The target was an HNH endonuclease domain-containing protein from *Moraxella catarrhalis*, and the chain modelled here may be only one domain of it. HNH domains are small modules that cut nucleic acids. The binder was a nanobody of 116 residues. The structures and the binding outcomes below were all computed, not measured, so experiments could well disagree with them.

Target sequence: MWVHNADCCKVTRANLEKQYGKMNNRYFGNNGEIYWVNPLTNKTEQINKITMINGKPHIKDPLTGKFEDAEKYKVAVDHILPKSYFTKDSRFSKLPKSVQNSIMNSLENLQPMLKSANSSKGSKTELGGKGWDTWKGRKVNADYKTYLQGIQININEQLQDAYKKHNIK

Starting nanobody: EVQLVESGGGLVQAGGSLGLSCSASGLNLKYFRVGWYRQAPGKQREFVARISRNGSAKYADTVKGRFTISRDNAKNTVYLQMNSLKPEDTAVYYCSSRVSLDKRYWGQGTLVTVSS

Predicted structure:
């Protein structure tokens, strides 16, 4: 019997959006499913598919295929262009707060991600330099890196346009 | 190696039409904004049109209503349809895409000559 386990894991669309802002509908199914693009395969997959084994919630590890304790697979929200990219630039705080939020927390810049993957990605970008090379000893998919790169450059261009529009140097 | 290659340029009479293509190798254009620029002899290169990842287009005021930019991601190609051409549209046309903070690719250009 399939048991809905959203309450057990405390990960819902509402909780994510309360903390981070509105997110793209494509990441969410009608029955509480949360989807991500897997960084190792560049394929859209469900993060939160729960199977009860011996009365405890388990998730099938996307890398190994083995069922593991669901507590190991916490879901976070990733800023595709990381928050530190904005905040390290002293110009960002000079923008109106509404503009800061509309760019940094835009639908385009937010995605669900396994917490371990989000931590591994950290503050790395695909805008130059090394980027996000490996996660758990496995190579991050090259098309996935290009996917991130395209979003990141577009968000950065919006940011530069905002600085220009608001006469910030 | 990334290459952008423009094609379709030529000589056309004023009022005529011409279609340009920009094909890429070594770069998957579906992930990036792609733009068309032009440079007439002795003038600075100027923006003509660009198309976002999702297909939204933006045009310079001087070409709005006459030019249409489009993309075909399956063919890794971006197009510029130019209608109602004027002698002042004479230029070398370049496609371009910025992929990082310090990397923007340009094609070698295709010459469009509009005779009066």
């Amino acid at each position: 019997m399939w048991v809905h386990n959203a309450d057990c894991c405390k990960v819902t669309r509402a909780n994510l959006e309360k903390q981070y802002g509105k997110m793209n509908n494509r990441y969410f199914g009608n029955n509480g499913e949360i989807y991500w693009v897997n960084p190792l395969t560049n394929k859209t997959e469900q993060i939160n598919k729960i199977t009860m084994i011996n009365g405890k919630p388990h998730i099938k590890d996307p890398l190994t295929g083995k069922f593991e304790d669901a507590e190991k697979y916490k879901v976070a929200v990733d800023h595709i262009l990381p928050k530190s990219y904005f905040t390290k630039d002293s110009r960002f705080s000079k923008l109106p707060k509404s503009v800061q939020n509309s760019i940094m927390n835009s639908l385009e810049n937010l995605q669900p991600m396994l917490k371990s993957a989000n931590s591994s990605k950290g503050s790395k970008t695909e805008l130059g330099g090394k980027g996000w090379d490996t996660w758990k000893g496995r190579k991050v998919n090259a098309d996935y890196k290009t996917y991130l790169q395209g979003i990141q450059i577009n968000i950065n261009e919006q940011l530069q346009d905002a600085y220009k529009k608001h006469n910030i140097k | 190696e990334v290459q952008l290659v423009e094609s379709g340029g030529g000589l056309v009479q004023a009022g005529g039409s011409l279609g340009l293509s920009c094909s890429a190798s070594g770069l998957n254009l579906k992930y990036f904004r792609v733009g068309w620029y032009r440079q007439a002899p002795g003038k600075q290169r100027e923006f003509v049109a660009r198309i976002s990842r999702n297909g939204s287009a933006k045009y310079a005021d001087t070409v709005k209503g006459r030019f249409t930019i489009s993309r075909d991601n399956a063919k890794n190609t971006v197009y510029l349809q130019m209608n109602s051409l004027k002698p002042e549209d004479t230029a070398v046309y370049y496609c371009s895409s910025r992929v990082s903070l310090d990397k923007r690719y340009w094609g070698q250009g295709t010459l469009v000559t509009v005779s009066s």

Residues are counted sequentially along each chain, not by an antibody numbering scheme. In the starting model, the nanobody sat mainly against helical parts of the target, around T146 to I153 and on to N154 and E157, with L127 in a nearby loop. This surface mixes greasy side chains, exposed polar groups and acidic residues. CDR1 supplied Y31, F32 and R33, CDR2 supplied R53, and CDR3 supplied R98 through L101. That starting nanobody was the first baseline.

The first variant, V34M+S100T, was a much poorer predicted binder, and the baseline stayed as it was. V34, in CDR1, had no steady contact with the target, while S100, in CDR3, rested against the target's L127. The model could not place the variant with confidence, so no new contacts could be read. Both replacements added bulk, which may have been unwelcome, but the pair does not show which one mattered.

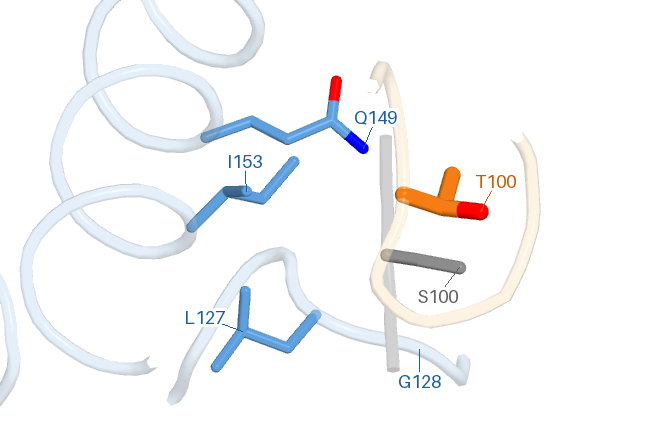
S100T in close-up, with the old side chain in gray, the new one in orange and the target's L127, G128, Q149 and I153 in blue. In every panel, a dashed line is a polar contact in that particular model; the text follows the consensus of the predictions, so the two can differ.

S100T+K103S was also predicted to bind worse, though the drop was more moderate, and it was not kept. T100 still lay against the target's L127, as S100 had. K103, also in CDR3, had no steady target contact, and neither did S103. The listed contacts therefore do not explain the loss.

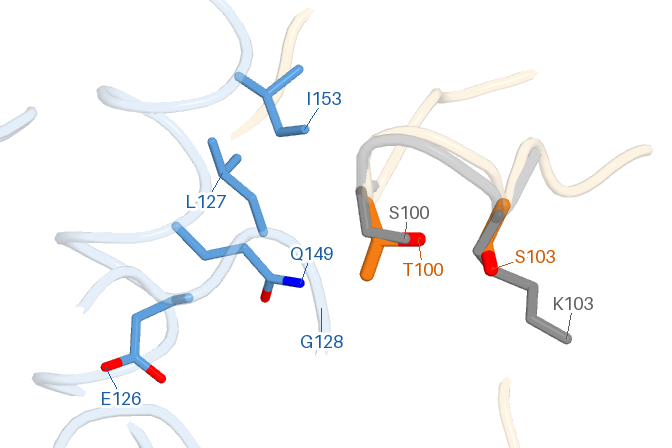
S100T and K103S in close-up, with the target's E126, L127, G128, Q149 and I153.

With Y31R, predicted affinity decreased sharply, and the baseline was unchanged. Y31 sits in CDR1, where its ring had packed against T146 and Y147 of the target. No reliable placement emerged for R31. A likely reason is that a charged, flexible chain was a poor substitute for an aromatic ring on this surface.

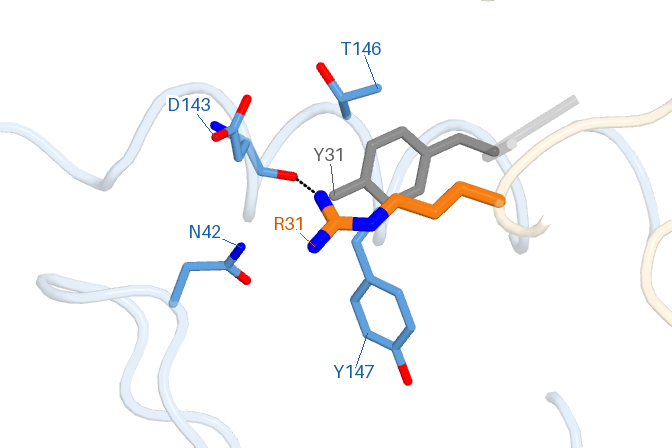
Y31R in close-up, with the target's N42, D143, T146 and Y147.

For F32E+L101F, computed binding went down by a large margin, so neither replacement was carried forward. F32, in CDR1, had covered the target's T146, Q149, G150 and I153. L101, in CDR3, had packed on L127 and shared a backbone-to-backbone hydrogen bond with it. The variant's pose was too uncertain to read. Putting a negative charge where a greasy ring had been probably hurt, but the effect of L101F cannot be separated from it.

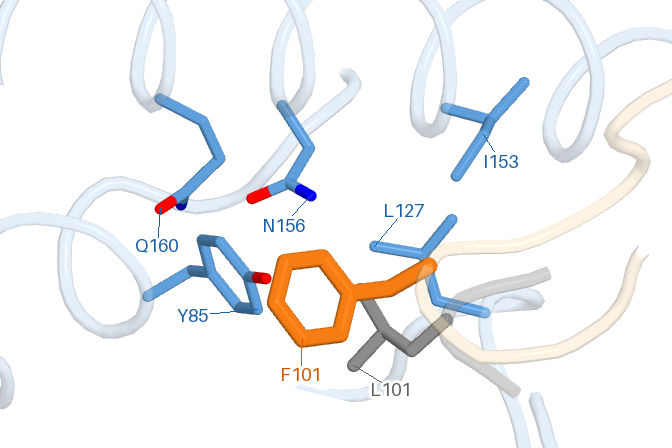
L101F in close-up, laid onto the earlier design's pose, with the target's Y85, L127, I153, N156 and Q160.

Y31T+V99T was predicted to bind far worse, and the baseline held. Y31 had its packing against the target's T146 and Y147, while V99, in CDR3, made a hydrogen bond to Q149 through its backbone. Neither new residue could be placed dependably. Losing the aromatic ring at 31 may have contributed, but the pair leaves the role of V99T open.

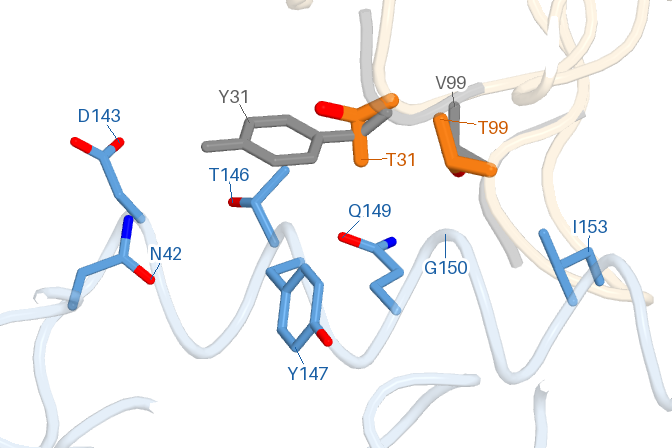
Y31T and V99T in close-up, laid onto the earlier design's pose, with the target's N42, D143, T146, Y147, Q149, G150 and I153.

Y31K tested a second basic side chain at that CDR1 position, and its predicted affinity was much lower. The baseline again kept Y31 and its contacts with the target's T146 and Y147, since K31 gave no trustworthy pose. As with arginine, the lysine brought charge but no ring, which is the probable weakness.

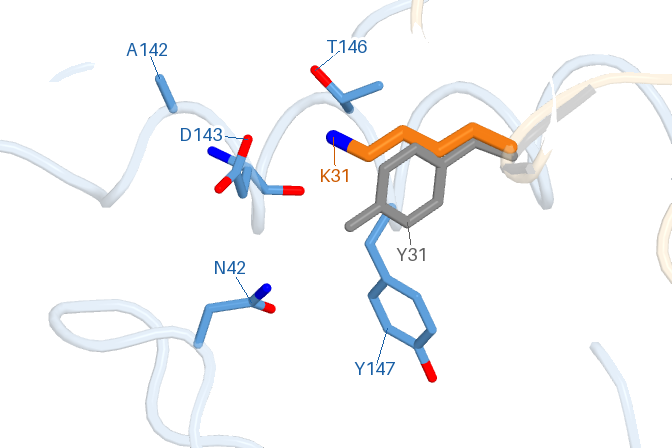
Y31K in close-up, laid onto the earlier design's pose, with the target's N42, A142, D143, T146 and Y147.

S100Y was a poorer predicted binder, and S100 stayed in the baseline. The small serine had rested on the target's L127, whereas Y100 packed on the neighboring G128. Elsewhere, the binder's Y31 gained a hydrogen bond and packing with the target's D143. Those gains evidently did not make up for the change, perhaps because the bulky ring suited this spot in CDR3 less well than serine.

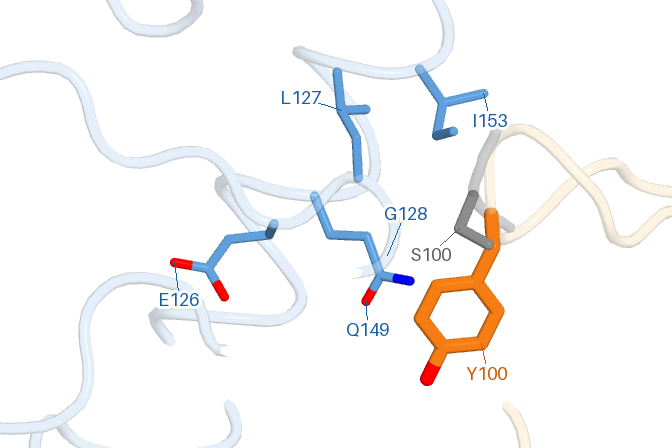
S100Y in close-up, with the target's E126, L127, G128, Q149 and I153.

R33K was predicted to bind better, and it became the new baseline. In CDR1, R33 had formed a hydrogen bond to the target's N154 and a salt bridge with E157. K33 kept the salt bridge but not the hydrogen bond. Keeping a positive charge opposite the glutamate fits the result, although the contacts do not show why lysine should do better than arginine.

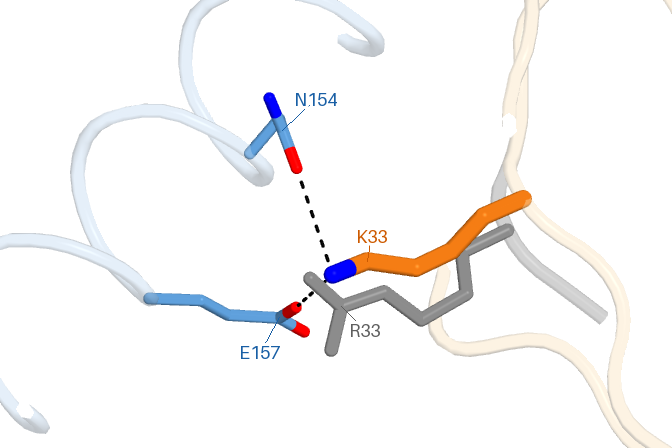
R33K in close-up, with the target's N154 and E157.

On this new baseline, R98N caused a large fall in predicted affinity and was dropped. R98, in CDR3, packed on the target's I153 and formed a salt bridge with E157. N98 had no dependable placement. Asparagine is shorter and uncharged, so it could not have replaced that salt bridge, a plausible cause of the loss.

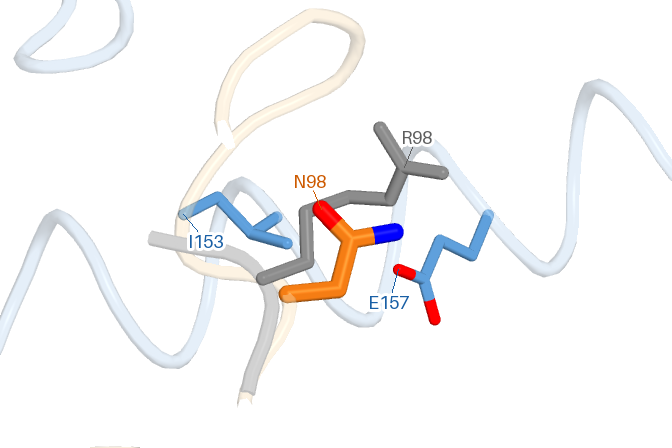
R98N in close-up, laid onto the earlier design's pose, with the target's I153 and E157.

L101H was likewise a much poorer predicted binder, and the baseline kept its leucine. L101 had packed on the target's L127 from CDR3, a contact between two greasy side chains. The model did not settle on a credible position for H101. Histidine is more polar, which probably made it a weaker partner for L127.

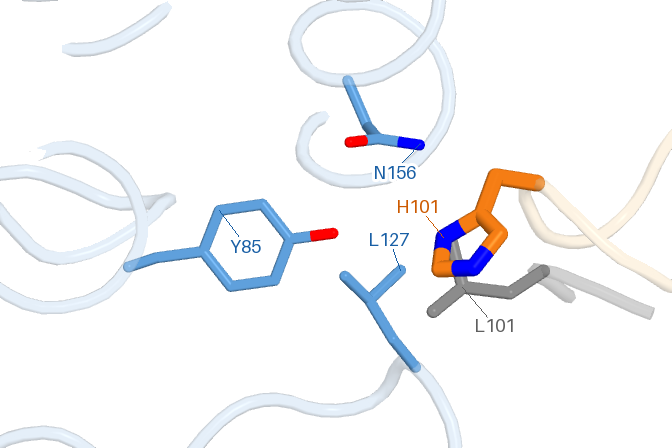
L101H in close-up, laid onto the earlier design's pose, with the target's Y85, L127 and N156.

R53K preserved the charge in CDR2, yet it was predicted to bind far worse and was not adopted. In the baseline, R53 made a salt bridge with the target's E108 and packed on I151. The pose with K53 was not reliable enough to show what replaced those contacts. Positive charge alone was apparently not enough here, and the larger, flatter end of arginine may have mattered.

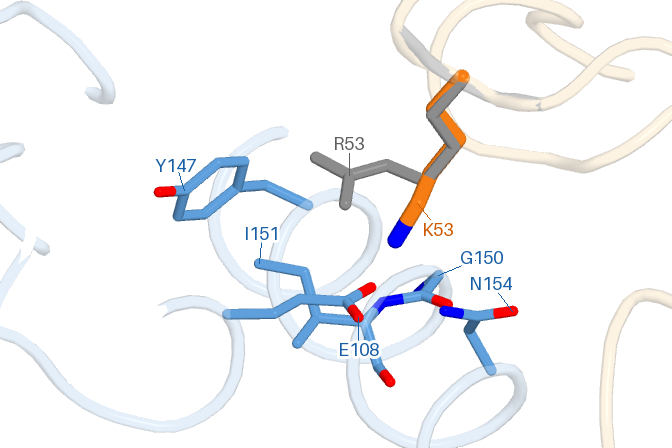
R53K in close-up, laid onto the earlier design's pose, with the target's E108, Y147, G150, I151 and N154.

F32W exchanged one aromatic residue for another, and computed binding went down steeply. The baseline therefore retained F32, which packed in CDR1 against the target's T146, Q149 and G150. W32 could not be positioned with confidence. Since aromaticity was kept, the extra size of tryptophan is the likelier problem.

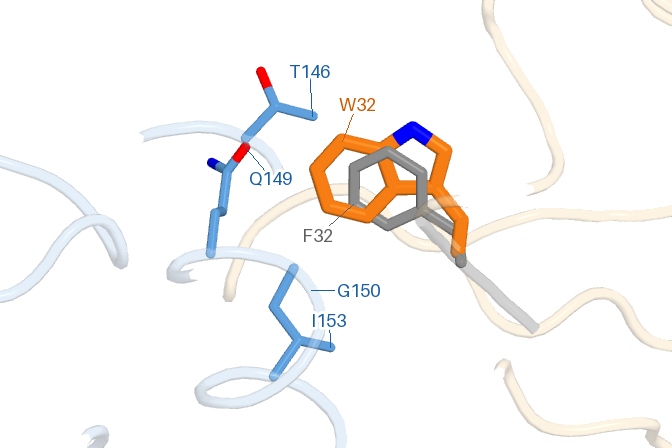
F32W in close-up, with the target's T146, Q149, G150 and I153.

K33R+R98E was predicted to bind much worse, leaving the baseline untouched. K33, in CDR1, and R98, in CDR3, both formed salt bridges with the target's E157, and R98 also packed on I153. No firm pose was found for the variant. E98 would have set a negative charge near that glutamate, which probably counted against it, though the two replacements were not tested apart.

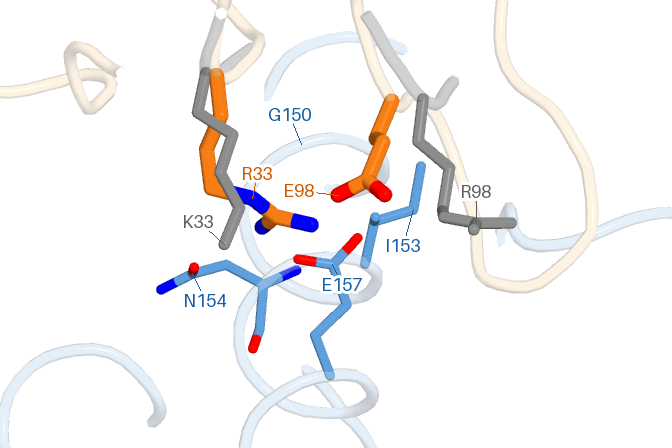
K33R and R98E in close-up, laid onto the earlier design's pose, with the target's G150, I153, N154 and E157.

N54F+S100T lowered predicted affinity more modestly, and it too was set aside. N54, in CDR2, had no steady target contact, and F54 found none. S100 had touched the target's L127, Q149 and I153 only lightly, and T100 no longer reached L127. That small loss may have played a part, but the pair does not say which replacement was responsible.

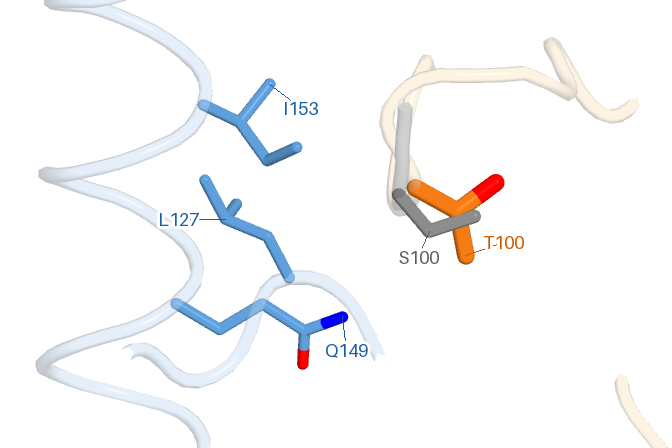
S100T in close-up, with the target's L127, Q149 and I153.

With K33G+R98D, the predicted affinity was far lower, and the baseline remained in place. The variant gave up both basic side chains that had formed salt bridges with the target's E157, along with R98's packing on I153. Its own contacts could not be read with any confidence. Removing two positive charges and adding a negative one beside an acidic residue is a reasonable explanation, though the share of each replacement is unknown.

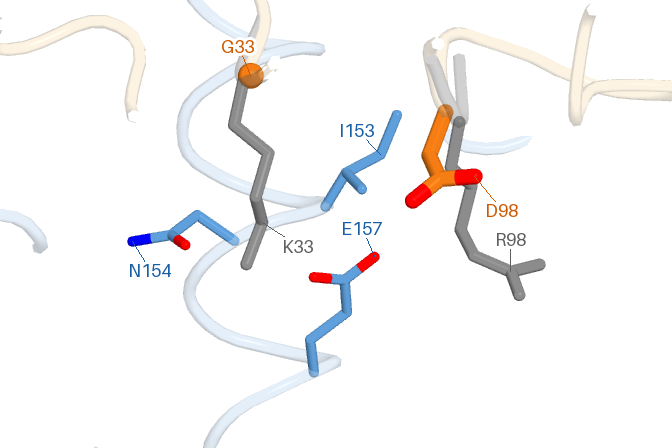
K33G and R98D in close-up, laid onto the earlier design's pose, with the target's I153, N154 and E157.

R50N was a better predicted binder and became the baseline. This CDR2 position had no steady contact with the target either as arginine or as asparagine. The gain therefore has no explanation in the interface contacts.

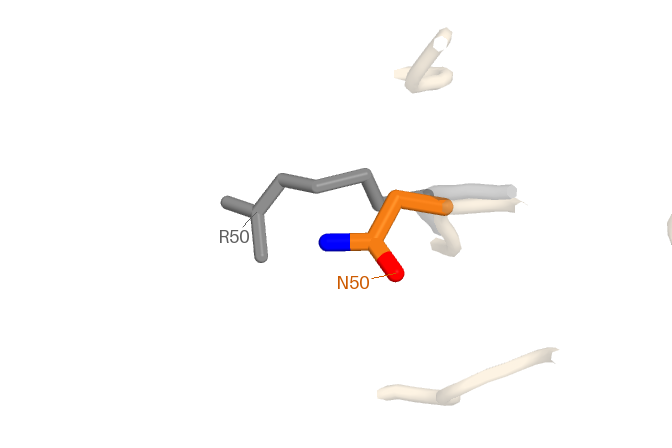
R50N in close-up, with no target residue near enough to be drawn.

K33R+N54T was predicted to bind better still, and both replacements were carried forward. At position 33 in CDR1, the salt bridge between K33 and the target's E157 gave way to a hydrogen bond between R33 and N154. In CDR2, neither N54 nor T54 had a steady target contact. Arginine's ability to hydrogen bond may have helped, but the gain cannot be assigned to either replacement.

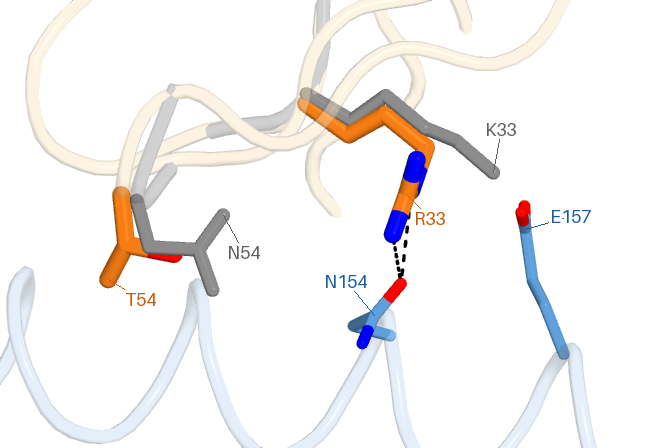
K33R and N54T in close-up, with the target's N154 and E157.

S100T, now tested by itself, had lower predicted affinity, and S100 was retained. Serine and threonine made the same light contacts from CDR3 with the target's L127, Q149 and I153. Threonine's extra bulk may have been slightly awkward, but the contacts themselves do not account for the drop.

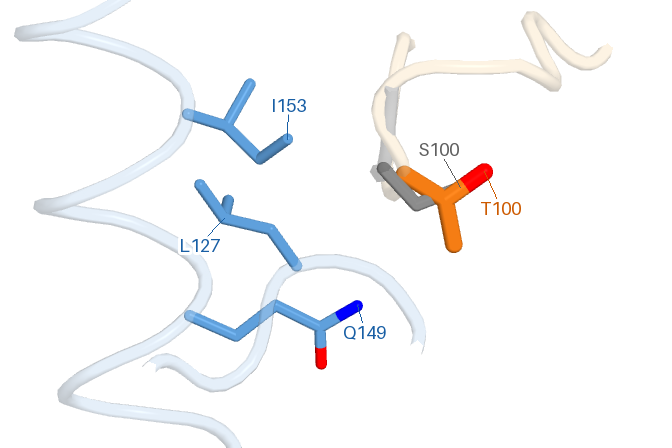
S100T in close-up, with the target's L127, Q149 and I153.

The best design overall was thus the K33R+N54T variant. Because position 33 had returned to arginine, it differed from the starting nanobody only by R50N and N54T. It was predicted to bind much better than the start, with moderate confidence in the modelled interface.

Final nanobody: EVQLVESGGGLVQAGGSLGLSCSASGLNLKYFRVGWYRQAPGKQREFVANISRTGSAKYADTVKGRFTISRDNAKNTVYLQMNSLKPEDTAVYYCSSRVSLDKRYWGQGTLVTVSS

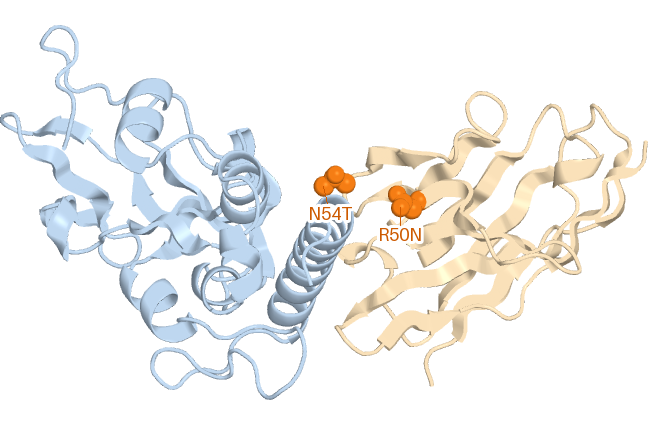
The whole final complex, with the target in pale blue, the nanobody in pale orange and the side chains that differ from the start as orange spheres.

For this target, the predictions favor a binder that pairs aromatic and greasy packing with well-placed basic side chains. Tyrosine at 31 packs on the target's T146 and Y147, and both arginine and lysine were much worse there. Phenylalanine at 32 covers T146, Q149 and G150, and even tryptophan was a poor replacement. Leucine at 101 suits L127 better than histidine does.

Position 33 appears to want a basic residue facing N154 and E157. Lysine and arginine each appeared in an improved design, though arginine's return came together with N54T. Arginine is favored at 98, where it meets I153 and E157, and at 53, where it packs on I151 and lysine did not suffice. Acidic residues at 98 look unwise beside E157, although they were tried only alongside changes at 33. Position 100 favors small serine over threonine or tyrosine. V99 offers a backbone hydrogen bond to Q149, but its side chain was never tested alone.

Away from direct contact, asparagine at 50 is favored over arginine for reasons the contacts do not reveal. Threonine at 54 is a more tentative choice, since its benefit was never separated from that of K33R.